User: The target is a nitroreductase from Actinomycetes: MNPLRRLAHNPTVYRLLLRSGPPIVERFESLLRFMTSGRIGVLDLVGLPNMRITTSGRKTGLARGATVQYVPFRGGLLLVGSNWGRDRHPSWSANLKAAQRVTVRRRGQRFVARVQLLTGAERDEAWGAVLDHWPNYRVAQGLAGRRQFRLFLLAPLT

The starting minibinder is: HESPEVQLAKKMLKAIDEAVPKIVAGFAQVLRDAKENGEDLTDEELLAKLRPVFKKYMSEKAAEIGVETEELTAVMTFLISEYFNSGLGNQ

Predicted structure:
């Protein structure tokens, strides 16, 4: 068993990591982005696929950007709006739920994608893919209790 | 009295926290060396130089606390992944 999976199955450990980790990562990300003139972030450093999505703000109409990870799924890009057991969904997922399209910047390319909030059997299948890729989401879902994470499929237009 | 898992997690968090400034200093040296040598590195070339520095200091800290480098790196990667999946990195 992966040592991290063993530790992350302990709810006390999981909460400790989520409380104490963010300041460490924030500082590392900020310094790395500053040093590299925005070229390289910590997700790139550790080899985690990531992309920038941009939507109009739901209340303001202003552009909202987020750097997110994804899972390739059915020819599209699958996103999880988990907020890791916290009381609220991430703000980007609320904007994404309201949007029909988003601008994606990924691997040096920019394109528009159609947004689909997955429900029913399709969501269940996608959740399986999430767990295959990120087993730790099993613990995160347990901590969130009855709140289901939103799963979005981004399908490129073209 | 803390469980062994909690004690280990605290050790790993402390090691990671201490590693970050060393890693950043090493990254700064890589960038200074590239500038001094007149190198115009692509993003891929820069990453290829930064990753060994990252691994070096993670290995050093892992050894100090008696864990494998892969174990400590997995915790760091988890923290990074959770940070962005939670939306904290996009506020």
């Amino acid at each position: 068993m992966n040592p991290l999976r063993r530790l992350a199955h302990n709810p006390t450990v999981y909460r400790l990591l989520l409380r104490s980790g963010p300041p460490i990562v924030e500082r590392f990300e900020s310094l790395l982005r500053f040093m590299t003139s925005g070229r390289i972030g910590v997700l790139d450093l550790v080899g985690l696929p990531n992309m920038r999505i941009t939507t109009s703000g739901r209340k303001t109409g202003l552009a909202r950007g987020a750097t997110v990870q994804y899972v390739p799924f059915r020819g599209g890009l699958l996103l999880v709006g988990s907020n890791w057991g916290r009381d609220r969904h991430p703000s980007w997922s609320a904007n994404l739920k309201a949007a029909q399209r988003v601008t994606v910047r990924r691997r040096g390319q920019r394109f528009v994608a159609r947004v689909q909030l997955l429900t029913g059997a399709e969501r269940d299948e996608a959740w399986g893919a999430v767990l295959d890729h990120w087993p730790n989401y099993r613990v995160a879902q347990g901590l969130a209790g009855r709140r289901q994470f939103r799963l979005f499929l981004l399908a490129p237009l073209t | 009295h803390e469980s062994p898992e909690v004690q280990l997690a605290k050790k790993m968090l402390k090691a990671i926290d201490e590693a970050v400034p060393k890693i950043v200093a090493g990254f700064a040296q890589v960038l200074r060396d590239a500038k001094e040598n007149g190198e115009d590195l692509t993003d891929e070339e820069l990453l290829a130089k930064l990753r060994p520095v990252f691994k070096k200091y993670m290995s050093e800290k892992a050894a100090e606390i008696g864990v494998e480098t892969e174990e400590l790196t997995a915790v760091m990667t988890f923290l990074i992944s959770e940070y962005f999946n939670s939306g904290l990195g996009n506020q």

Where do they meet?

Reply: The binder's three helices lie against a largely hydrophobic stretch of the target's N-terminal helices and reach toward a more polar area around target Q69, W84 and Y137. All structures and outcomes here are computed, not measured, with each effect judged by comparing predicted interfaces. Each step changes the parent, the best binder so far.

User: The first step is V75→I and L88→V. V75, in helix 3, grazes target L4 and L17; loop residue L88 rests on target P22. Is binding improved over the parent?

Reply: No, predicted binding is on a par, so the parent stays. I75 packs against target L4 and L7, while the shorter V88 loses P22. Gain and loss may cancel.

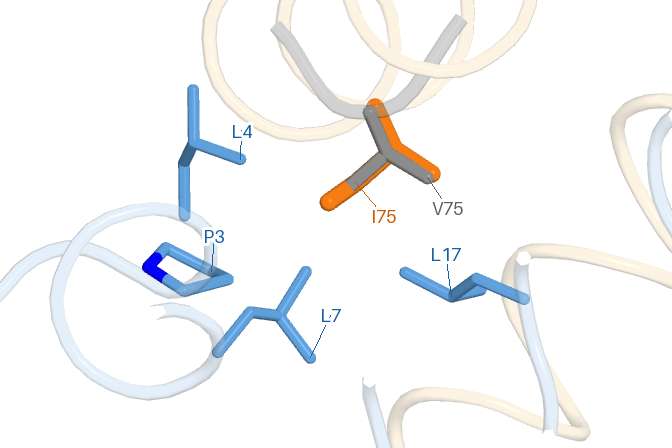
V75→I near target L4, L7 and L17, with the old side chain gray, the new one orange and target residues blue. Each close-up shows one of several predicted models, with close polar atoms joined by dashes; the text follows the consensus of the predictions, so the two can differ.

User: Next come L46→M, F78→H, L88→M and Q91→S. L46, in helix 2, touches target I40; F78, in helix 3, meets target L4, Y14, L17 and N136. L88 rests on P22, and Q91 has no steady partner. Briefly, the effect on binding?

Reply: A predicted improvement, making this the parent. M46 adds target T36, M88 keeps P22, and S91 stays free. H78 contacts target L4 and Y137, and histidine may suit this partly polar spot, though no single change can be credited.

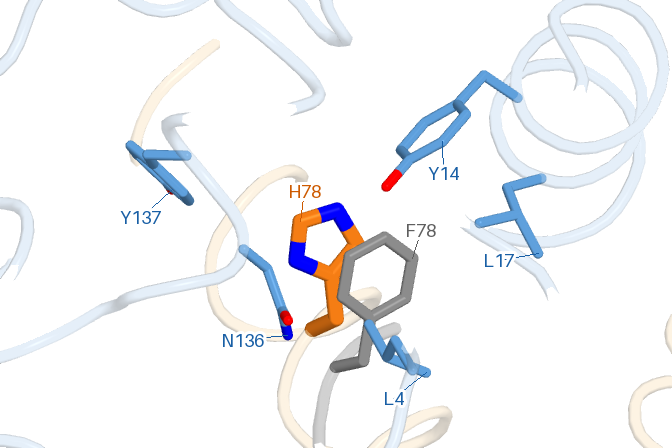
F78→H among target L4, Y14, L17, N136 and Y137.

User: In helix 3, L79 contacts target L17, G21 and W84, and I80 contacts target V25, V42, L43 and V46. Do L79→I and I80→Q reduce affinity?

Reply: Yes, predicted affinity falls. I79 keeps its partners and adds V25, but Q80 loses L43 and V46. A polar amide probably fits this greasy pocket poorly.

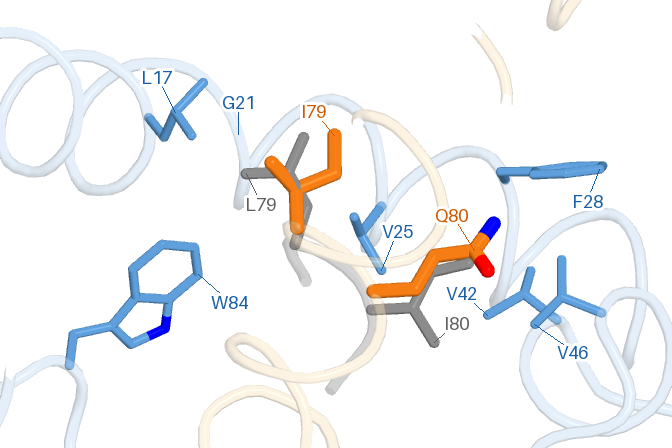
L79→I and I80→Q near target L17, V25, V42 and V46.

User: Do A28→K, R51→S, V75→D and Y83→L make a weaker binder? A28 skims target M35, and R51, in helix 2, hydrogen-bonds to the backbone of target D44 and L45. V75 touches target L4; Y83 covers target P22, V25 and E26.

Reply: Yes, weaker in the model. K28 packs on M35, D75 bonds to the L4 backbone and L83 adds target W84. However, S51 is too short for arginine's hydrogen bonds, a plausible cost.

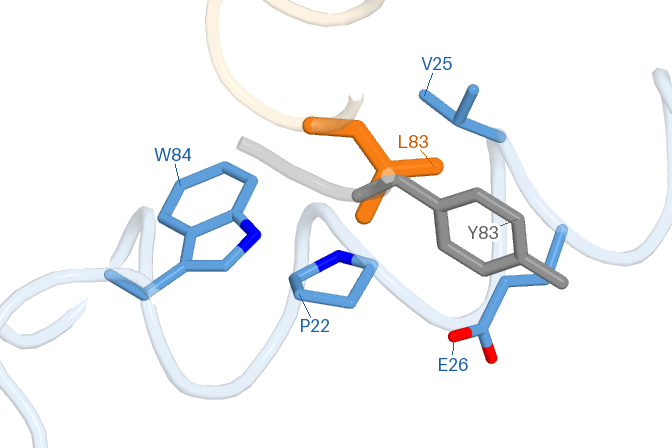
Y83→L beside target P22, V25, E26 and W84.

User: Do A9→L, E70→L, E71→L and E82→I make a better binder? A9, in helix 1, touches target V13. In helix 3, E70 brushes target P3, E71 forms a salt bridge with target R6, and E82 hydrogen-bonds to target S82 and the W84 backbone.

Reply: No, a worse one by prediction. L9 gains target L16 and L17, but L70 and L71 find no steady partner, and I82 loses the S82 bond. The lost polar links may outweigh the added packing.

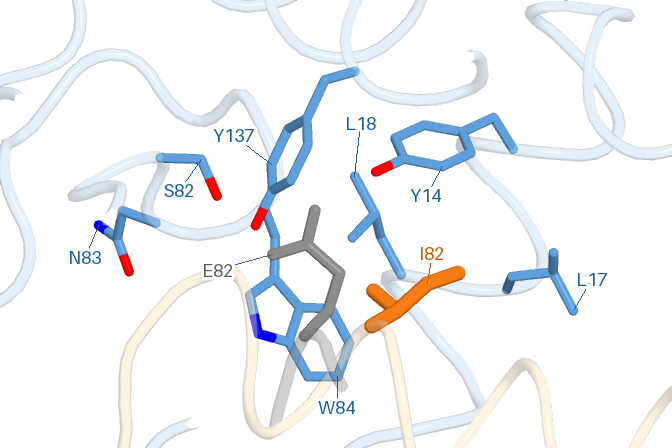
E82→I near target Y14, L17, S82 and W84.

User: Consider E5→S, F27→V, E82→D and N85→Y. In helix 1, E5 lightly touches the target's first helix, and F27 contacts target F28, L32, M35 and L45. E82 bonds to S82, and N85 to target Y137. Does this improve on the parent?

Reply: No, computed binding declines. S5 remains peripheral, V27 keeps only L32, D82 loses S82, and Y85 packs on Y137 without that hydrogen bond. Both packing and polar fit appear to suffer.

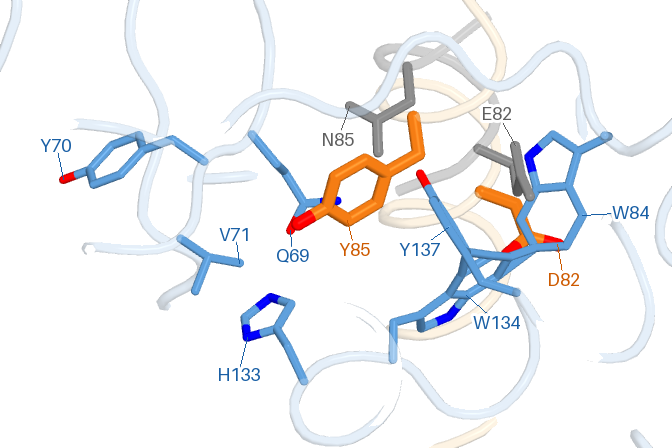
N85→Y and E82→D near target Q69, W84 and Y137.

User: V24, in helix 1, sits against target F28, L31 and M35, and E82 has its bonds to S82 and W84. What do V24→W and E82→F do to binding?

Reply: They are predicted to impair it. W24 loses F28 despite its size. F82 packs on target Y14 and W84, but its ring cannot replace the carboxylate's hydrogen bonds, which may matter more.

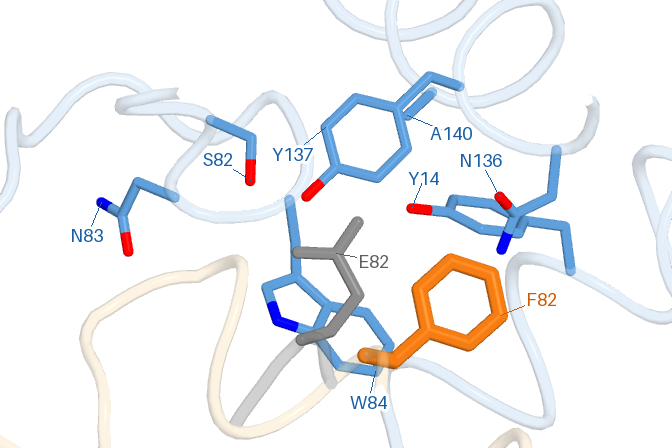
E82→F near target Y14, S82, W84 and Y137.

User: Do T42→F, L79→V, Y83→I and M88→H lower affinity? Loop residue T42 grazes target R39. L79 meets target L17, G21 and W84, Y83 covers P22, V25 and E26, and M88 rests on P22.

Reply: Yes, modelled affinity drops. F42 still only grazes R39, V79 trades W84 for P22 and V25, I83 loses E26, and H88 disengages. Shorter side chains may cover this surface less well.

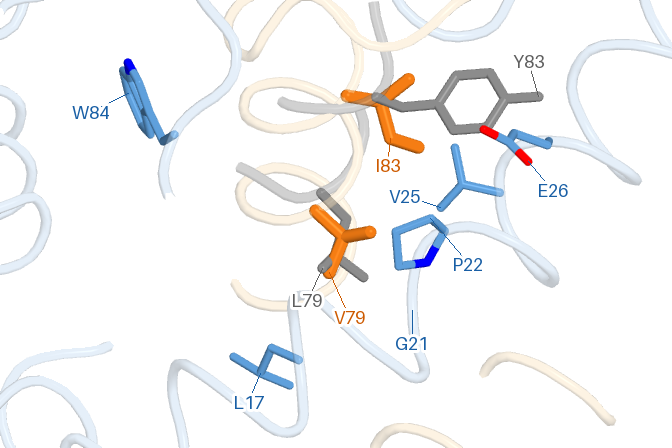
L79→V and Y83→I near target P22, V25, E26 and W84.

User: Do L41→Q, L47→G, F54→W and V75→R weaken the binder? The L41 backbone bonds to target R39. In helix 2, L47 contacts target I40 and D44, and F54 contacts target F28, L45 and V46. V75 touches L4.

Reply: Yes, it is predicted to be weaker. Q41 and W54 keep the old contacts, and R75 shifts to target L17. G47 gives up nearly all its packing and may also loosen the helix.

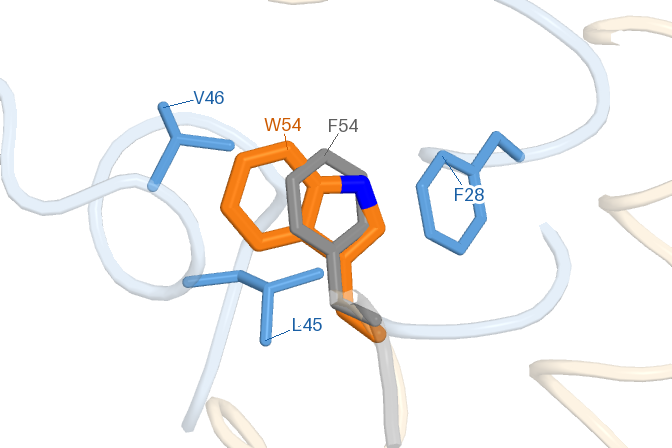
F54→W against target F28, L45 and V46.

User: A9 touches target V13, and N90, in the tail, brushes target G65 and A66. Do A9→M and N90→Q make a better binder?

Reply: Yes, according to the prediction, and this becomes the parent. M9 spans target V13, L16 and L17, while Q90 packs on A66 and bonds to the target's G61 backbone. Extra reach may help at both positions. L9 makes the same contacts within a losing step, so those contacts alone guarantee nothing.

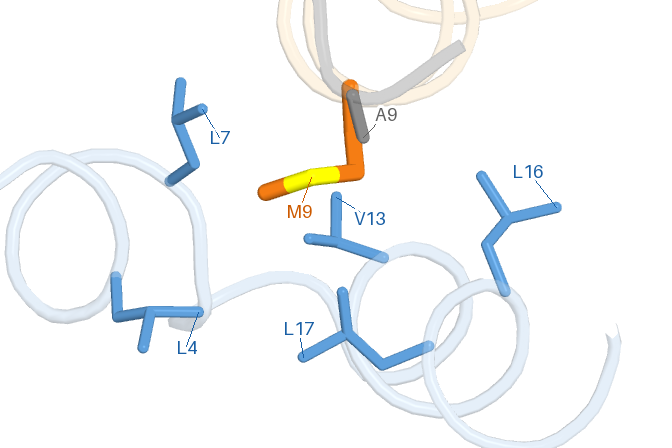
A9→M beside target V13, L16 and L17.

User: Now K10→F, L41→I, F84→A and Q90→E. K10 lies on target L16, and F84, in helix 3, contacts target E29, V42, L43 and T67. L41 and Q90 bond to R39 and G61. Is binding better than the parent's?

Reply: No, predicted binding declines sharply. A84 keeps only L43, probably leaving a cavity where the ring was. F10 only skims L16, I41 keeps its backbone bond, and E90 swaps G61 for target S91 and W92.

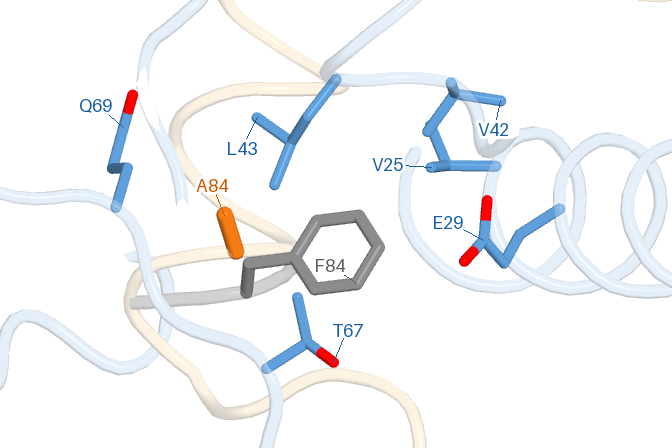
F84→A among target E29, V42, L43 and T67.

User: D17 touches target I24, F27 fills its hydrophobic patch, and E71 pairs with target R6. E82 now also bonds to target Y14. In short, how do D17→P, F27→L, E71→D and E82→M affect binding?

Reply: They impair it in the model. P17 keeps I24 but may distort helix 1. L27 meets its partners only lightly, and D71 loses the salt bridge. M82 gains target L17 and L18 but gives up the Y14 and S82 bonds, probably a poor trade.

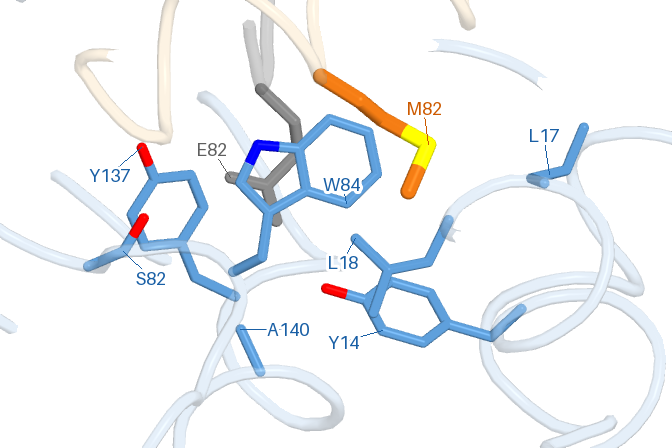
E82→M near target Y14, L17, L18 and W84.

User: I23, in helix 1, touches target F28, and E82 bonds to target Y14, S82, W84 and Y137. Do I23→L and E82→P reduce affinity?

Reply: Yes, predicted affinity falls steeply. L23 keeps F28, while P82 retains only a backbone bond to Y137. Proline removes the carboxylate and likely disrupts helix 3 as well.

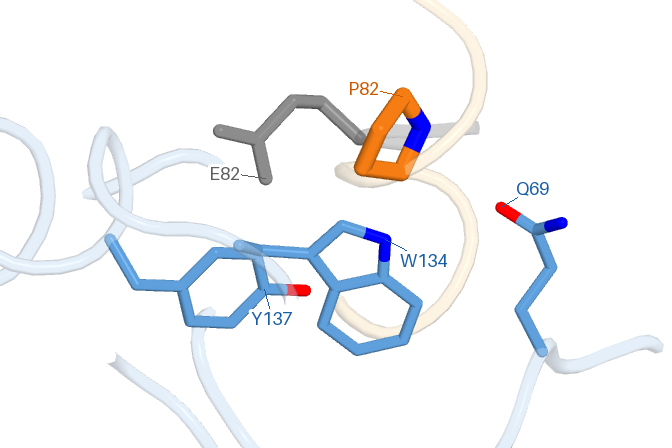
E82→P near target Q69, W134 and Y137, with the old binder laid onto the new pose.

User: R51 bonds to the backbone of target D44 and L45, and N85 to target Q69, Y137 and W92. Is the binder weaker with R51→Q and N85→D?

Reply: Yes, it is expected to be. Q51 keeps only its L45 bond, and D85 only Y137. Both new side chains offer fewer hydrogen-bond donors, which may explain the decline.

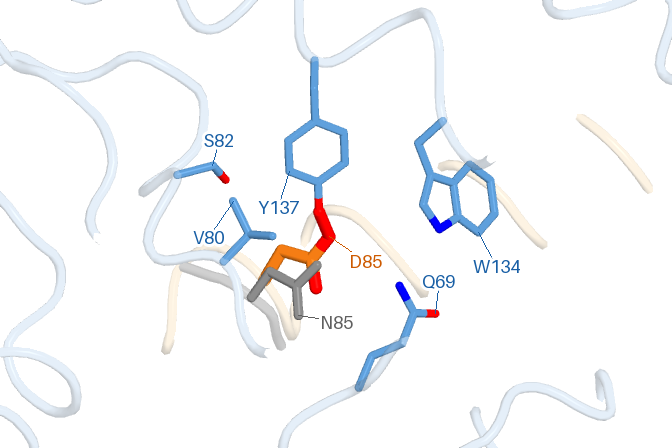
N85→D near target Q69 and Y137.

User: T42 grazes target R39, M46 contacts target T36 and I40, F54 covers target F28, L45 and V46, and I80 fills its pocket. Do T42→Q, M46→I, F54→L and I80→Q give a better binder?

Reply: No, a far worse one by prediction. Q42 stays marginal, I46 pulls away, L54 keeps only L45, and Q80 again loses target L43 and V46. Thinning several neighboring hydrophobic contacts probably compounds the damage.

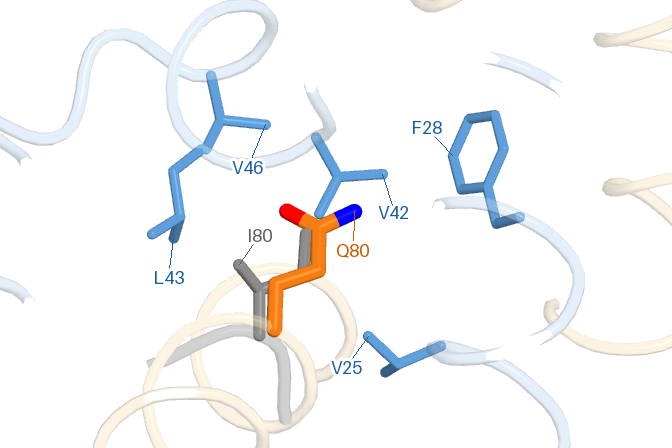
I80→Q among target V25, V42, L43 and V46.

User: Which design comes out best, and what does this target want?

Reply: The best carries L46→M, F78→H, L88→M, Q91→S, A9→M and N90→Q, and is predicted to bind better than the start: HESPEVQLMKKMLKAIDEAVPKIVAGFAQVLRDAKENGEDLTDEEMLAKLRPVFKKYMSEKAAEIGVETEELTAVMTHLISEYFNSGMGQS

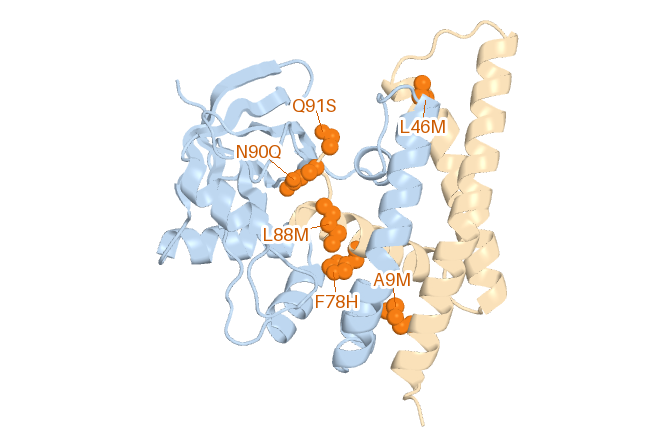
The final complex, with the target pale blue, the binder pale orange and the changed side chains as orange spheres.

Because changes come in groups, individual roles are inferences. The predictions favor a well-filled hydrophobic core: binder F27 and F54 around target F28 and L45, with I80 and F84 against target V42 and L43. Flexible methionines at binder positions 9, 46 and 88 extend that packing.

Around the core, they favor polar side chains with enough reach: binder R51 to the target's D44 and L45 backbone, E71 to R6, H78 and E82 to Y14, N85 to Q69 and Y137, and Q90 to G61. Every step replacing binder E82 fares worse, even with the similar aspartate.

They disfavor shrinking the core phenylalanines, making position 80 polar, trading hydrogen bonds for hydrophobic bulk, and putting proline or glycine into the contacting helices.